# Side-chain swaps in a minibinder against fibrillarin

The target is the rRNA 2'-O-methyltransferase fibrillarin from Methanosarcinales.

Target sequence: MKMRGSKSKRSKFLSLIEKNPRVIRDMGEGAKILYLGAGAGTTLRFMLELIPHSHVYAVEIAPKPMRRLLSLFKGNERVIPILEDANHPERYSGIVEKVDMIYQDVAQPNQADIAIKNARYFLDRGLLIMMCKLKSIDFSAPHSKIVNEVRRELEEEFKIDEVIKLPYHKDHVCFVARRRYDEDSGA

Starting binder sequence: MARSFSKSERLRRYRRQVRAFRRASRAFRKALRRYRRSAKGASKKRKKNIWDEYIEDAREALRGV

A model of the two together, with the target as the first chain:
Amino acid sequence: MKMRGSKSKRSKFLSLIEKNPRVIRDMGEGAKILYLGAGAGTTLRFMLELIPHSHVYAVEIAPKPMRRLLSLFKGNERVIPILEDANHPERYSGIVEKVDMIYQDVAQPNQADIAIKNARYFLDRGLLIMMCKLKSIDFSAPHSKIVNEVRRELEEEFKIDEVIKLPYHKDHVCFVARRRYDEDSGA
Amino acid sequence: MARSFSKSERLRRYRRQVRAFRRASRAFRKALRRYRRSAKGASKKRKKNIWDEYIEDAREALRGV
């Protein structure tokens, strides 16, 4: 790889890791990941390189990107492609198991609701990485107002660790959060 | 130089695309349900074979879109 910044311009995940590699510090080898809005799989390929032997449930609603994703990961059983709407986790609840991380990159106004619904099914404890294009929520509002609204919504189910402005990705922030689960430590 | 499509021609094209997408989505979902049933309780070797079958079914489901 010759141009790290060039790949970061093509991948919000790489931009995040370039700026703050500590976000995935605790992701062990073989981590289970639910990827919402997987697209054609460009970012997923980099994710597999950075989190070795991870198992990824790749949810994508659009057929054309899904065709590309299927081709890209042919022969890699660690990737399970799922052609579904992330608004409806019940439709894939029988296949997706409990995961260590949800990575979400959906351009929808109800992004926080999508993250919450999926976390209730699949994320008992673990990391949420939510890529948020602020203008997809409200084109005219100040960024700080949009961020505060998303934060309030996510805080129903998550503790927000960081909100990170992404280099190379205009009007994007990344929410790094953990599922609220105060009673799990003592079995 | 491409000719523009009339409003009714654009609507007809859109409707065809929607129908093709719905057929592909149903076929993909059927393949996913089959994978889910078959992979439950299967050995690691068996799960890989079931996954390969699922990928081929998924590719076939999307061939028309």

All structures and binding changes described here are computational predictions, not laboratory measurements.

## R36Y, Y54R and V65A

In the starting binder, the initial baseline, R36 on helix 1 lies against target G94 and I95. Y54 on helix 2 hydrogen-bonds to the target's P81 backbone, and terminal V65 contacts target P63 and R67. In the model, these swaps render the binder much less sticky toward the target. No reliable pose emerges, so the damage cannot be traced to any one swap.

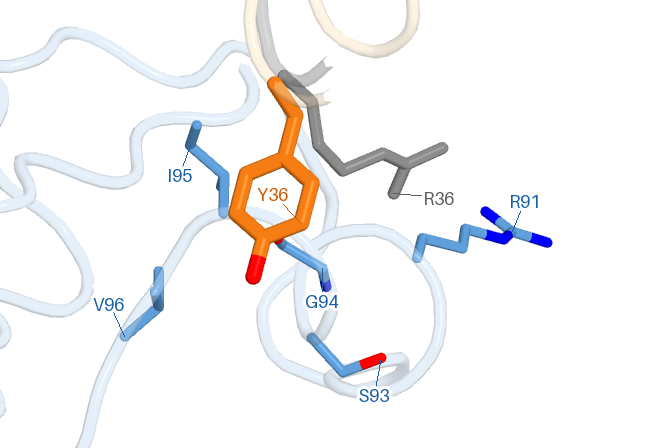
R36Y near target G94 and I95, overlaid on the baseline pose, with the old side chain gray, the new one orange and target residues blue. Only one of the repeated predictions is pictured each time, with dashes for its possible hydrogen bonds; the text follows the consensus of the predictions, so the two can differ.

## Y35F and L62F

Binder Y35 rests on target I80 and I95, while L62, late in helix 2, meets the target's helical P63, M66 and R67. The pair is likely a major setback. The mutant's placement is uncertain, but a rigid ring may fit that helix less well than leucine.

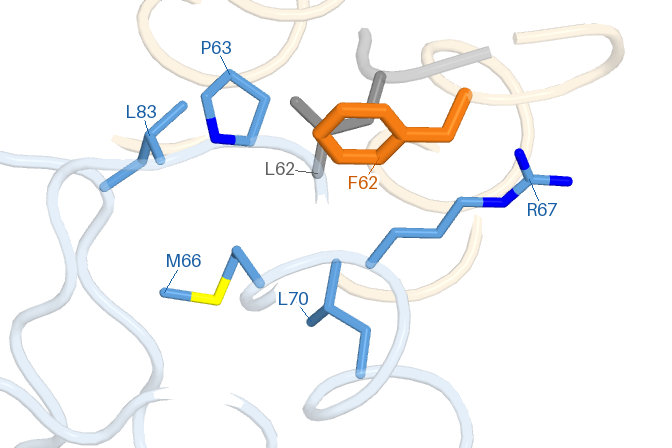
L62F beside target P63, M66 and R67.

## I55L and R59L

On binder helix 2, I55 touches target P81 and R59 lies along target L70. With these swaps, the binder likely ranks far below the baseline. It has no dependable pose. Leucine suits hydrophobic partners in principle, so the original contacts offer little explanation.

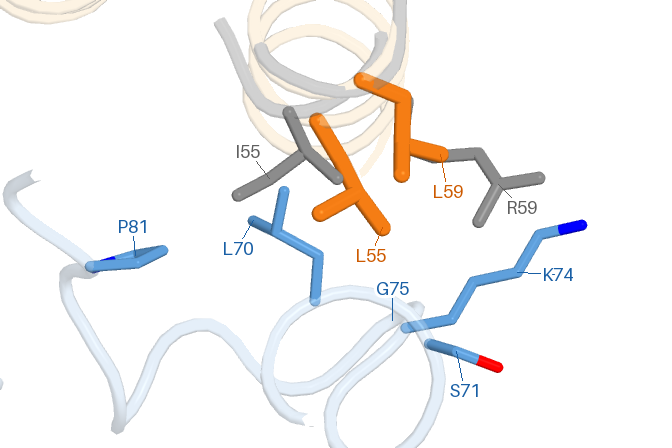
I55L and R59L near target L70 and P81.

## L62A and V65L

Binder L62 and V65 share target P63 and R67, and L62 also reaches M66. Changing both probably impairs binding severely. The complex is poorly defined, perhaps because alanine is too short to cover the target helix.

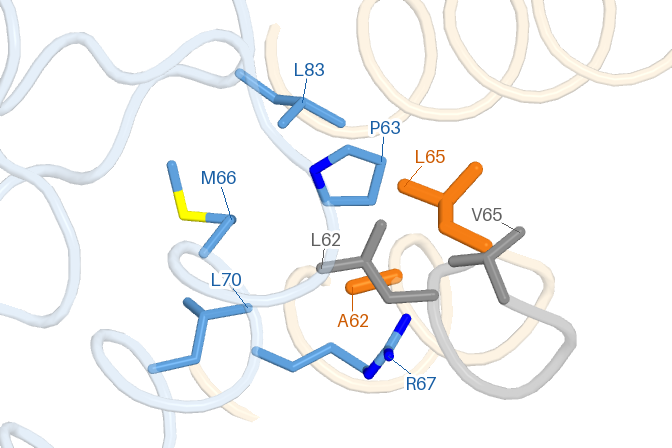
L62A and V65L near target P63, M66 and R67.

## F21E, L62I and V65L

F21, on binder helix 1, joins L62 and V65 around target P63. After these swaps, the predicted affinity is lower. E21 only grazes P63, and I62 leaves it to contact target M66, R67 and L70, while L65 keeps valine's contacts. Binder W51 also loses a hydrogen bond to target V79. Poorer hydrophobic cover of the proline may contribute.

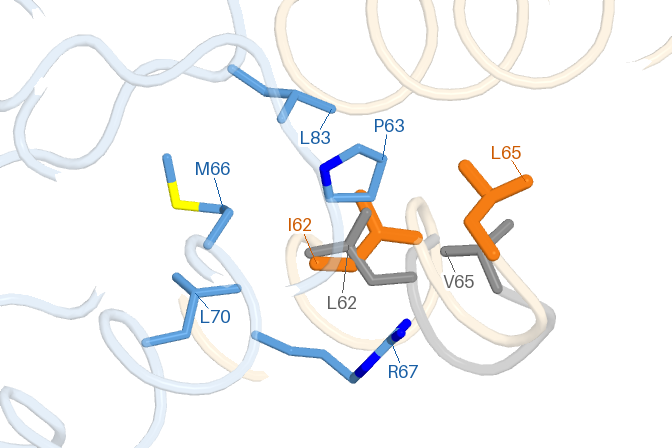
L62I and V65L beside target P63, M66, R67 and L70.

## F21Y, W51T and Y54V

Binder F21 touches target P63. W51, on helix 2, covers the target's G75–E77 loop and hydrogen-bonds to the V79 backbone, while Y54 bonds to the P81 backbone. The swaps render the modelled binder far less sticky. No trustworthy pose is found, plausibly because two large rings give way to short, branched side chains that favor helices less.

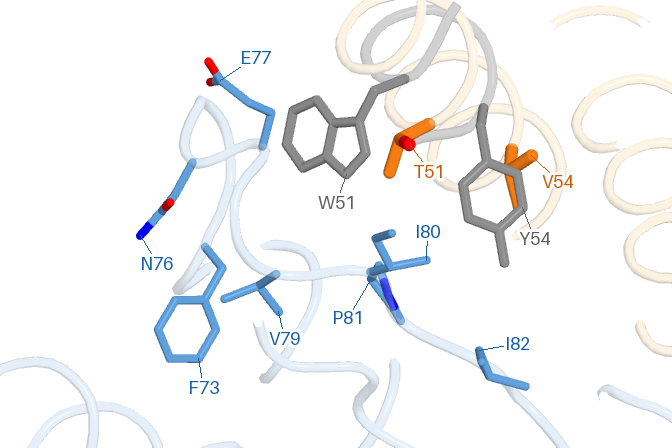
W51T and Y54V overlaid on the baseline pose near target N76, E77, V79 and P81.

## F28Q and R59K

F28, on binder helix 1, sits against target M66 and the P81–L83 strand segment, and R59 touches target L70. This combination is likely a large step backward. The binding mode is unresolved. Lysine keeps the charge at 59, so polar glutamine on a hydrophobic patch is the more natural suspect.

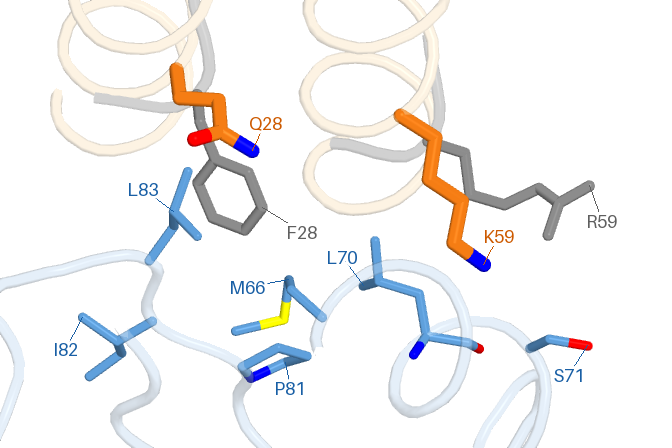
F28Q and R59K overlaid on the baseline pose near target M66, L70 and P81–L83.

## F28L and Y54W

Binder F28 and Y54 both meet target P81, through packing and a backbone hydrogen bond respectively. With these swaps, the binder likely falls well below the baseline. Its position cannot be established. Leucine may underfill the patch, or tryptophan may be unable to reproduce the tyrosine's bond.

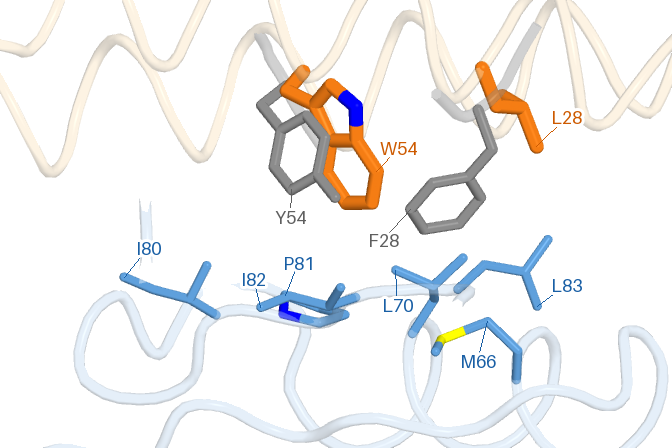
F28L and Y54W overlaid on the baseline pose near target M66 and P81–L83.

## R29V, W51K and R59H

Binder R29 forms a salt bridge with target E84, close to the like-charged target R91. W51 covers the target's G75–E77 loop, and R59 touches target L70. The swaps probably weaken binding greatly. No convincing complex forms, and losing either the salt bridge or the aromatic cover could be responsible.

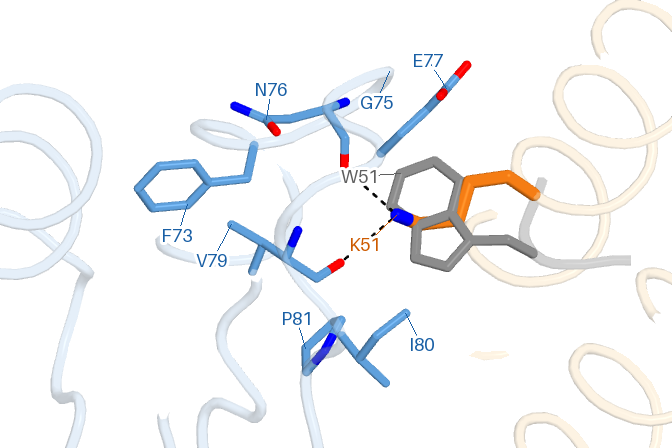
W51K beside target G75–E77 and V79.

## F21I and Y54H

Binder F21 contacts target P63, and Y54 donates a hydrogen bond to the target's P81 backbone. After these swaps, the expected affinity is much lower. The pose is unreliable. Both replacements are shorter and may fall short of their partners.

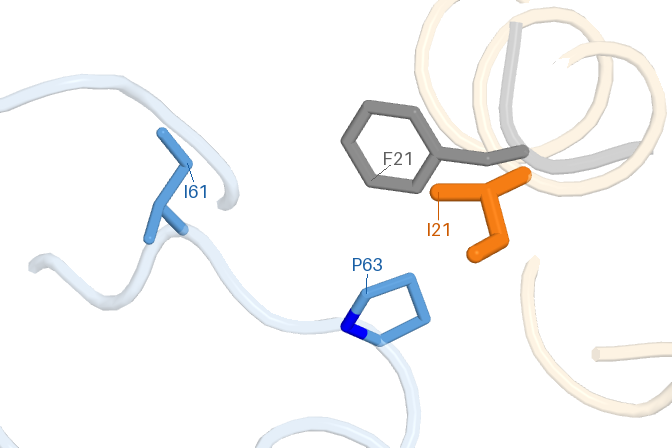
F21I overlaid on the baseline pose near target I61 and P63.

## F28N and Y54F

Binder F28 covers target M66 and P81–L83, next to the bond between Y54 and target P81. These swaps leave the binder far less sticky in the model. It finds no clear placement. Asparagine offers little hydrophobic surface and phenylalanine lacks the bonding hydroxyl, so either could matter.

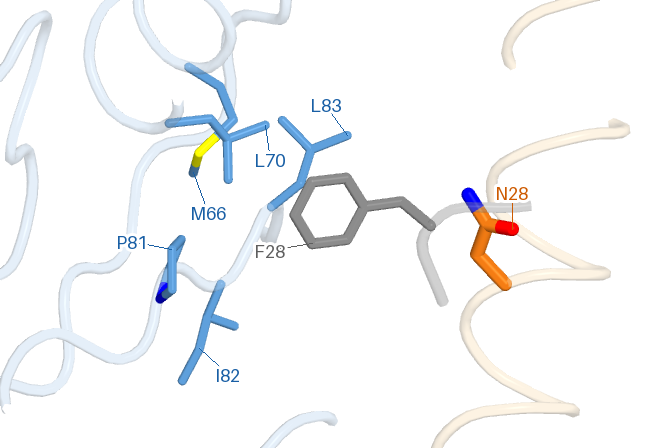
F28N overlaid on the baseline pose near target M66 and P81–L83.

## F28S, Y35F and L62P

Binder F28 and L62 share target M66, while Y35 touches target I80 and I95. The set is likely a severe setback. No credible pose results. Serine probably leaves the hydrophobic patch uncovered, and proline may distort the end of helix 2.

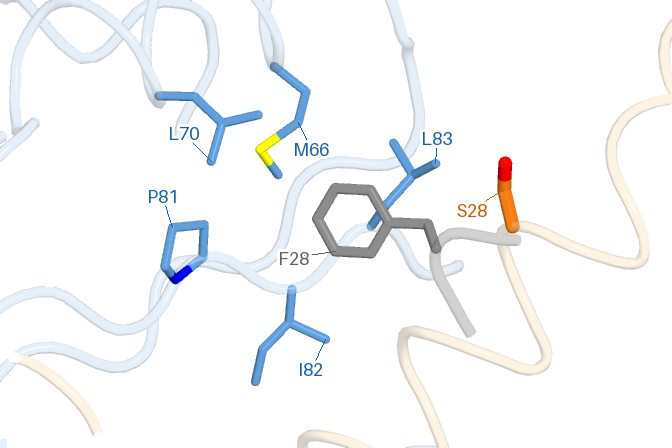
F28S overlaid on the baseline pose near target M66 and P81–L83.

## W51F and V65L

Binder W51 lies over target G75–E77, and V65 touches target P63; they hydrogen-bond to target V79 and R67 respectively. With these swaps, the binder likely ranks far above the baseline, and the mutant takes over that role.

Both hydrogen bonds disappear. F51 keeps the loop contacts and adds packing against target V79 and I80, while L65 stays on P63. Binder F21 moves from P63 to target I61, L83 and E84. A smaller ring may seat better between loop and strand, although neither swap is tested alone.

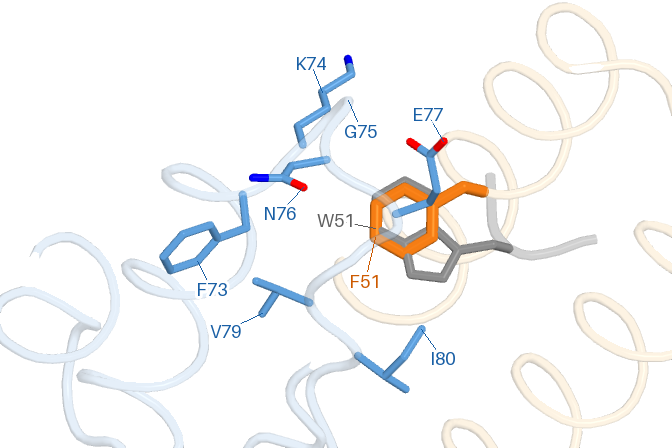
W51F beside target G75–E77, V79 and I80.

## A24Y, L32V and L62Y

In the new baseline, A24 on helix 1 brushes target L83, and L32 contacts target I80, I82 and I95. Binder L62 meets target P63, M66, R67 and L83. The swaps probably impair binding substantially. The pose becomes uncertain. Two bulky tyrosines may crowd the region around L83, while valine may pull back from the isoleucines.

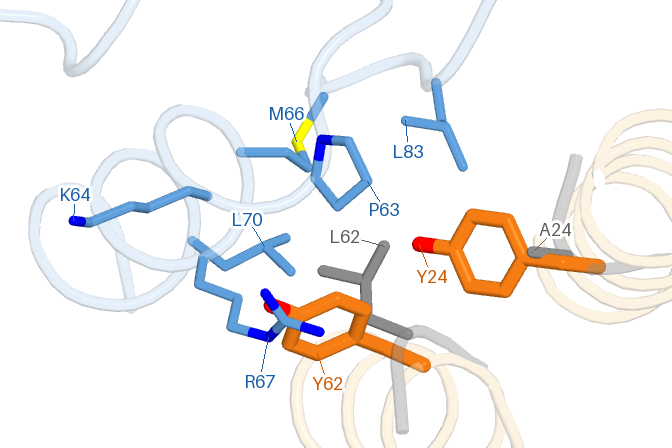
L62Y and A24Y overlaid on the baseline pose near target P63, M66, R67 and L83.

## K47R and D52N

On binder helix 2, K47 has no persistent partner, while D52 touches target K74 and hydrogen-bonds to the G75 backbone. After these swaps, the predicted affinity is higher, and the mutant becomes the baseline.

R47 forms a salt bridge with target E77, and N52 keeps the aspartate's contacts. Binder Y35 gains a hydrogen bond to E77, R33 reaches target I95, and Y54 settles against target P81, though F51 loses target V79. Better engagement of the acidic E77 is a plausible reason for the gain.

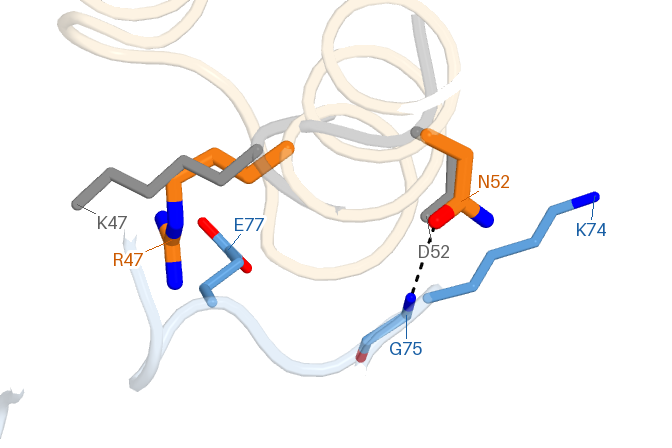
D52N and K47R beside target K74, G75 and E77.

## Y14L, K48Q and Y54F

Binder Y14, on helix 1, makes no lasting target contact. K48, on helix 2, touches target G75, and Y54 both packs against and hydrogen-bonds to target P81. The swaps render the modelled binder less sticky, so the baseline stays.

L14 remains without a partner, and Q48 only skims G75. F54 retains the packing but loses the bond, while binder I55 and R33 lose target P81 and I95 respectively. The missing hydroxyl is a likely contributor.

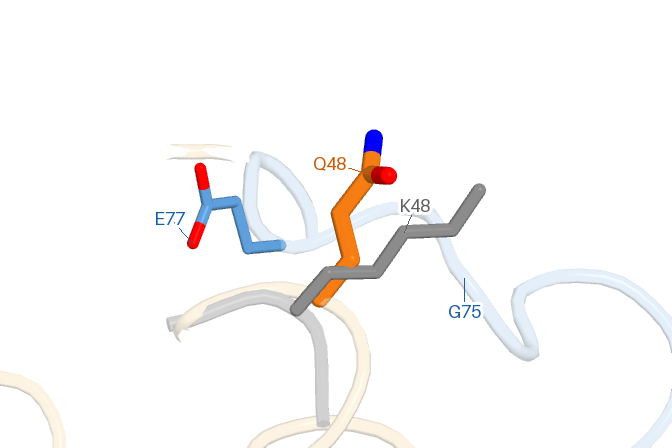
K48Q near target G75 and E77.

## K48Q, A58S and R63D

On binder helix 2, K48 touches target G75, A58 touches target L70, and R63 has no consistent partner. The set is likely an improvement, and it is carried forward.

Q48 now hydrogen-bonds to the G75 backbone, S58 stays on L70, and D63 lightly contacts target R67. The new bond may help, as may replacing a positive charge with a negative one near R67. K48Q also appears in the preceding, lower-ranked mutant without this bond, so any benefit seems to depend on context.

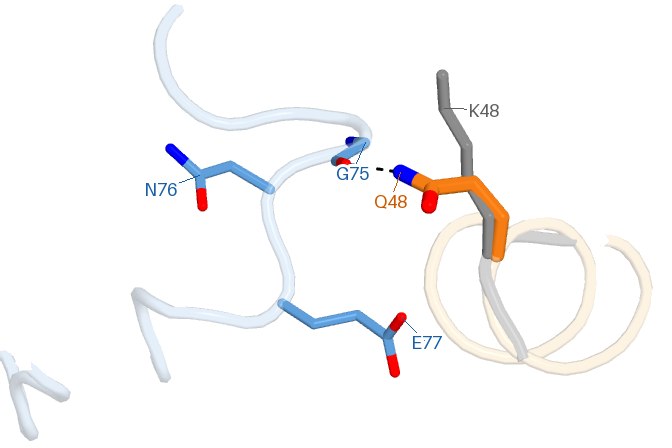
K48Q beside target G75, N76 and E77.

## The final design and the target's preferences

The best design carries K47R, K48Q, W51F, D52N, A58S, R63D and V65L. It has a confidently modelled interface and is predicted to bind far better than the starting binder.

Final binder sequence: MARSFSKSERLRRYRRQVRAFRRASRAFRKALRRYRRSAKGASKKRRQNIFNEYIEDSREALDGL

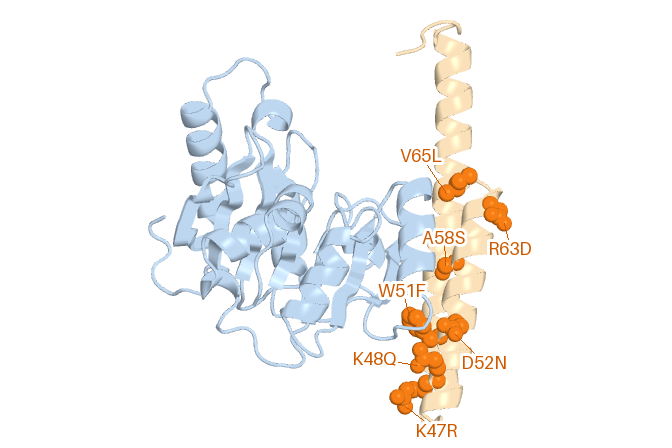
The final complex, with the target pale blue, the binder pale orange and side chains that differ from the start as orange spheres.

The predictions favor a hydrophobic center, with binder F28 over target M66, L70 and P81–L83. Around it, binder F21 covers target I61 and L83, L32 meets I80 and I95, I55 meets L70 and P81, and L62 and L65 cover P63. At the target's K74–E77 loop, the favored combination is phenylalanine at binder position 51, amides at 48 and 52 that bond to the G75 backbone, and R47 and Y35 engaging E77. Binder Y54 supplies a hydroxyl for the target's P81 backbone, and R29 pairs with target E84.

The predictions disfavor mutants with smaller or polar residues at binder position 28, short or charged ones at 51, or any tested replacement of F21, Y54, R59 or L62. Because every swap comes with others, these preferences are inferred from combinations rather than established for single positions.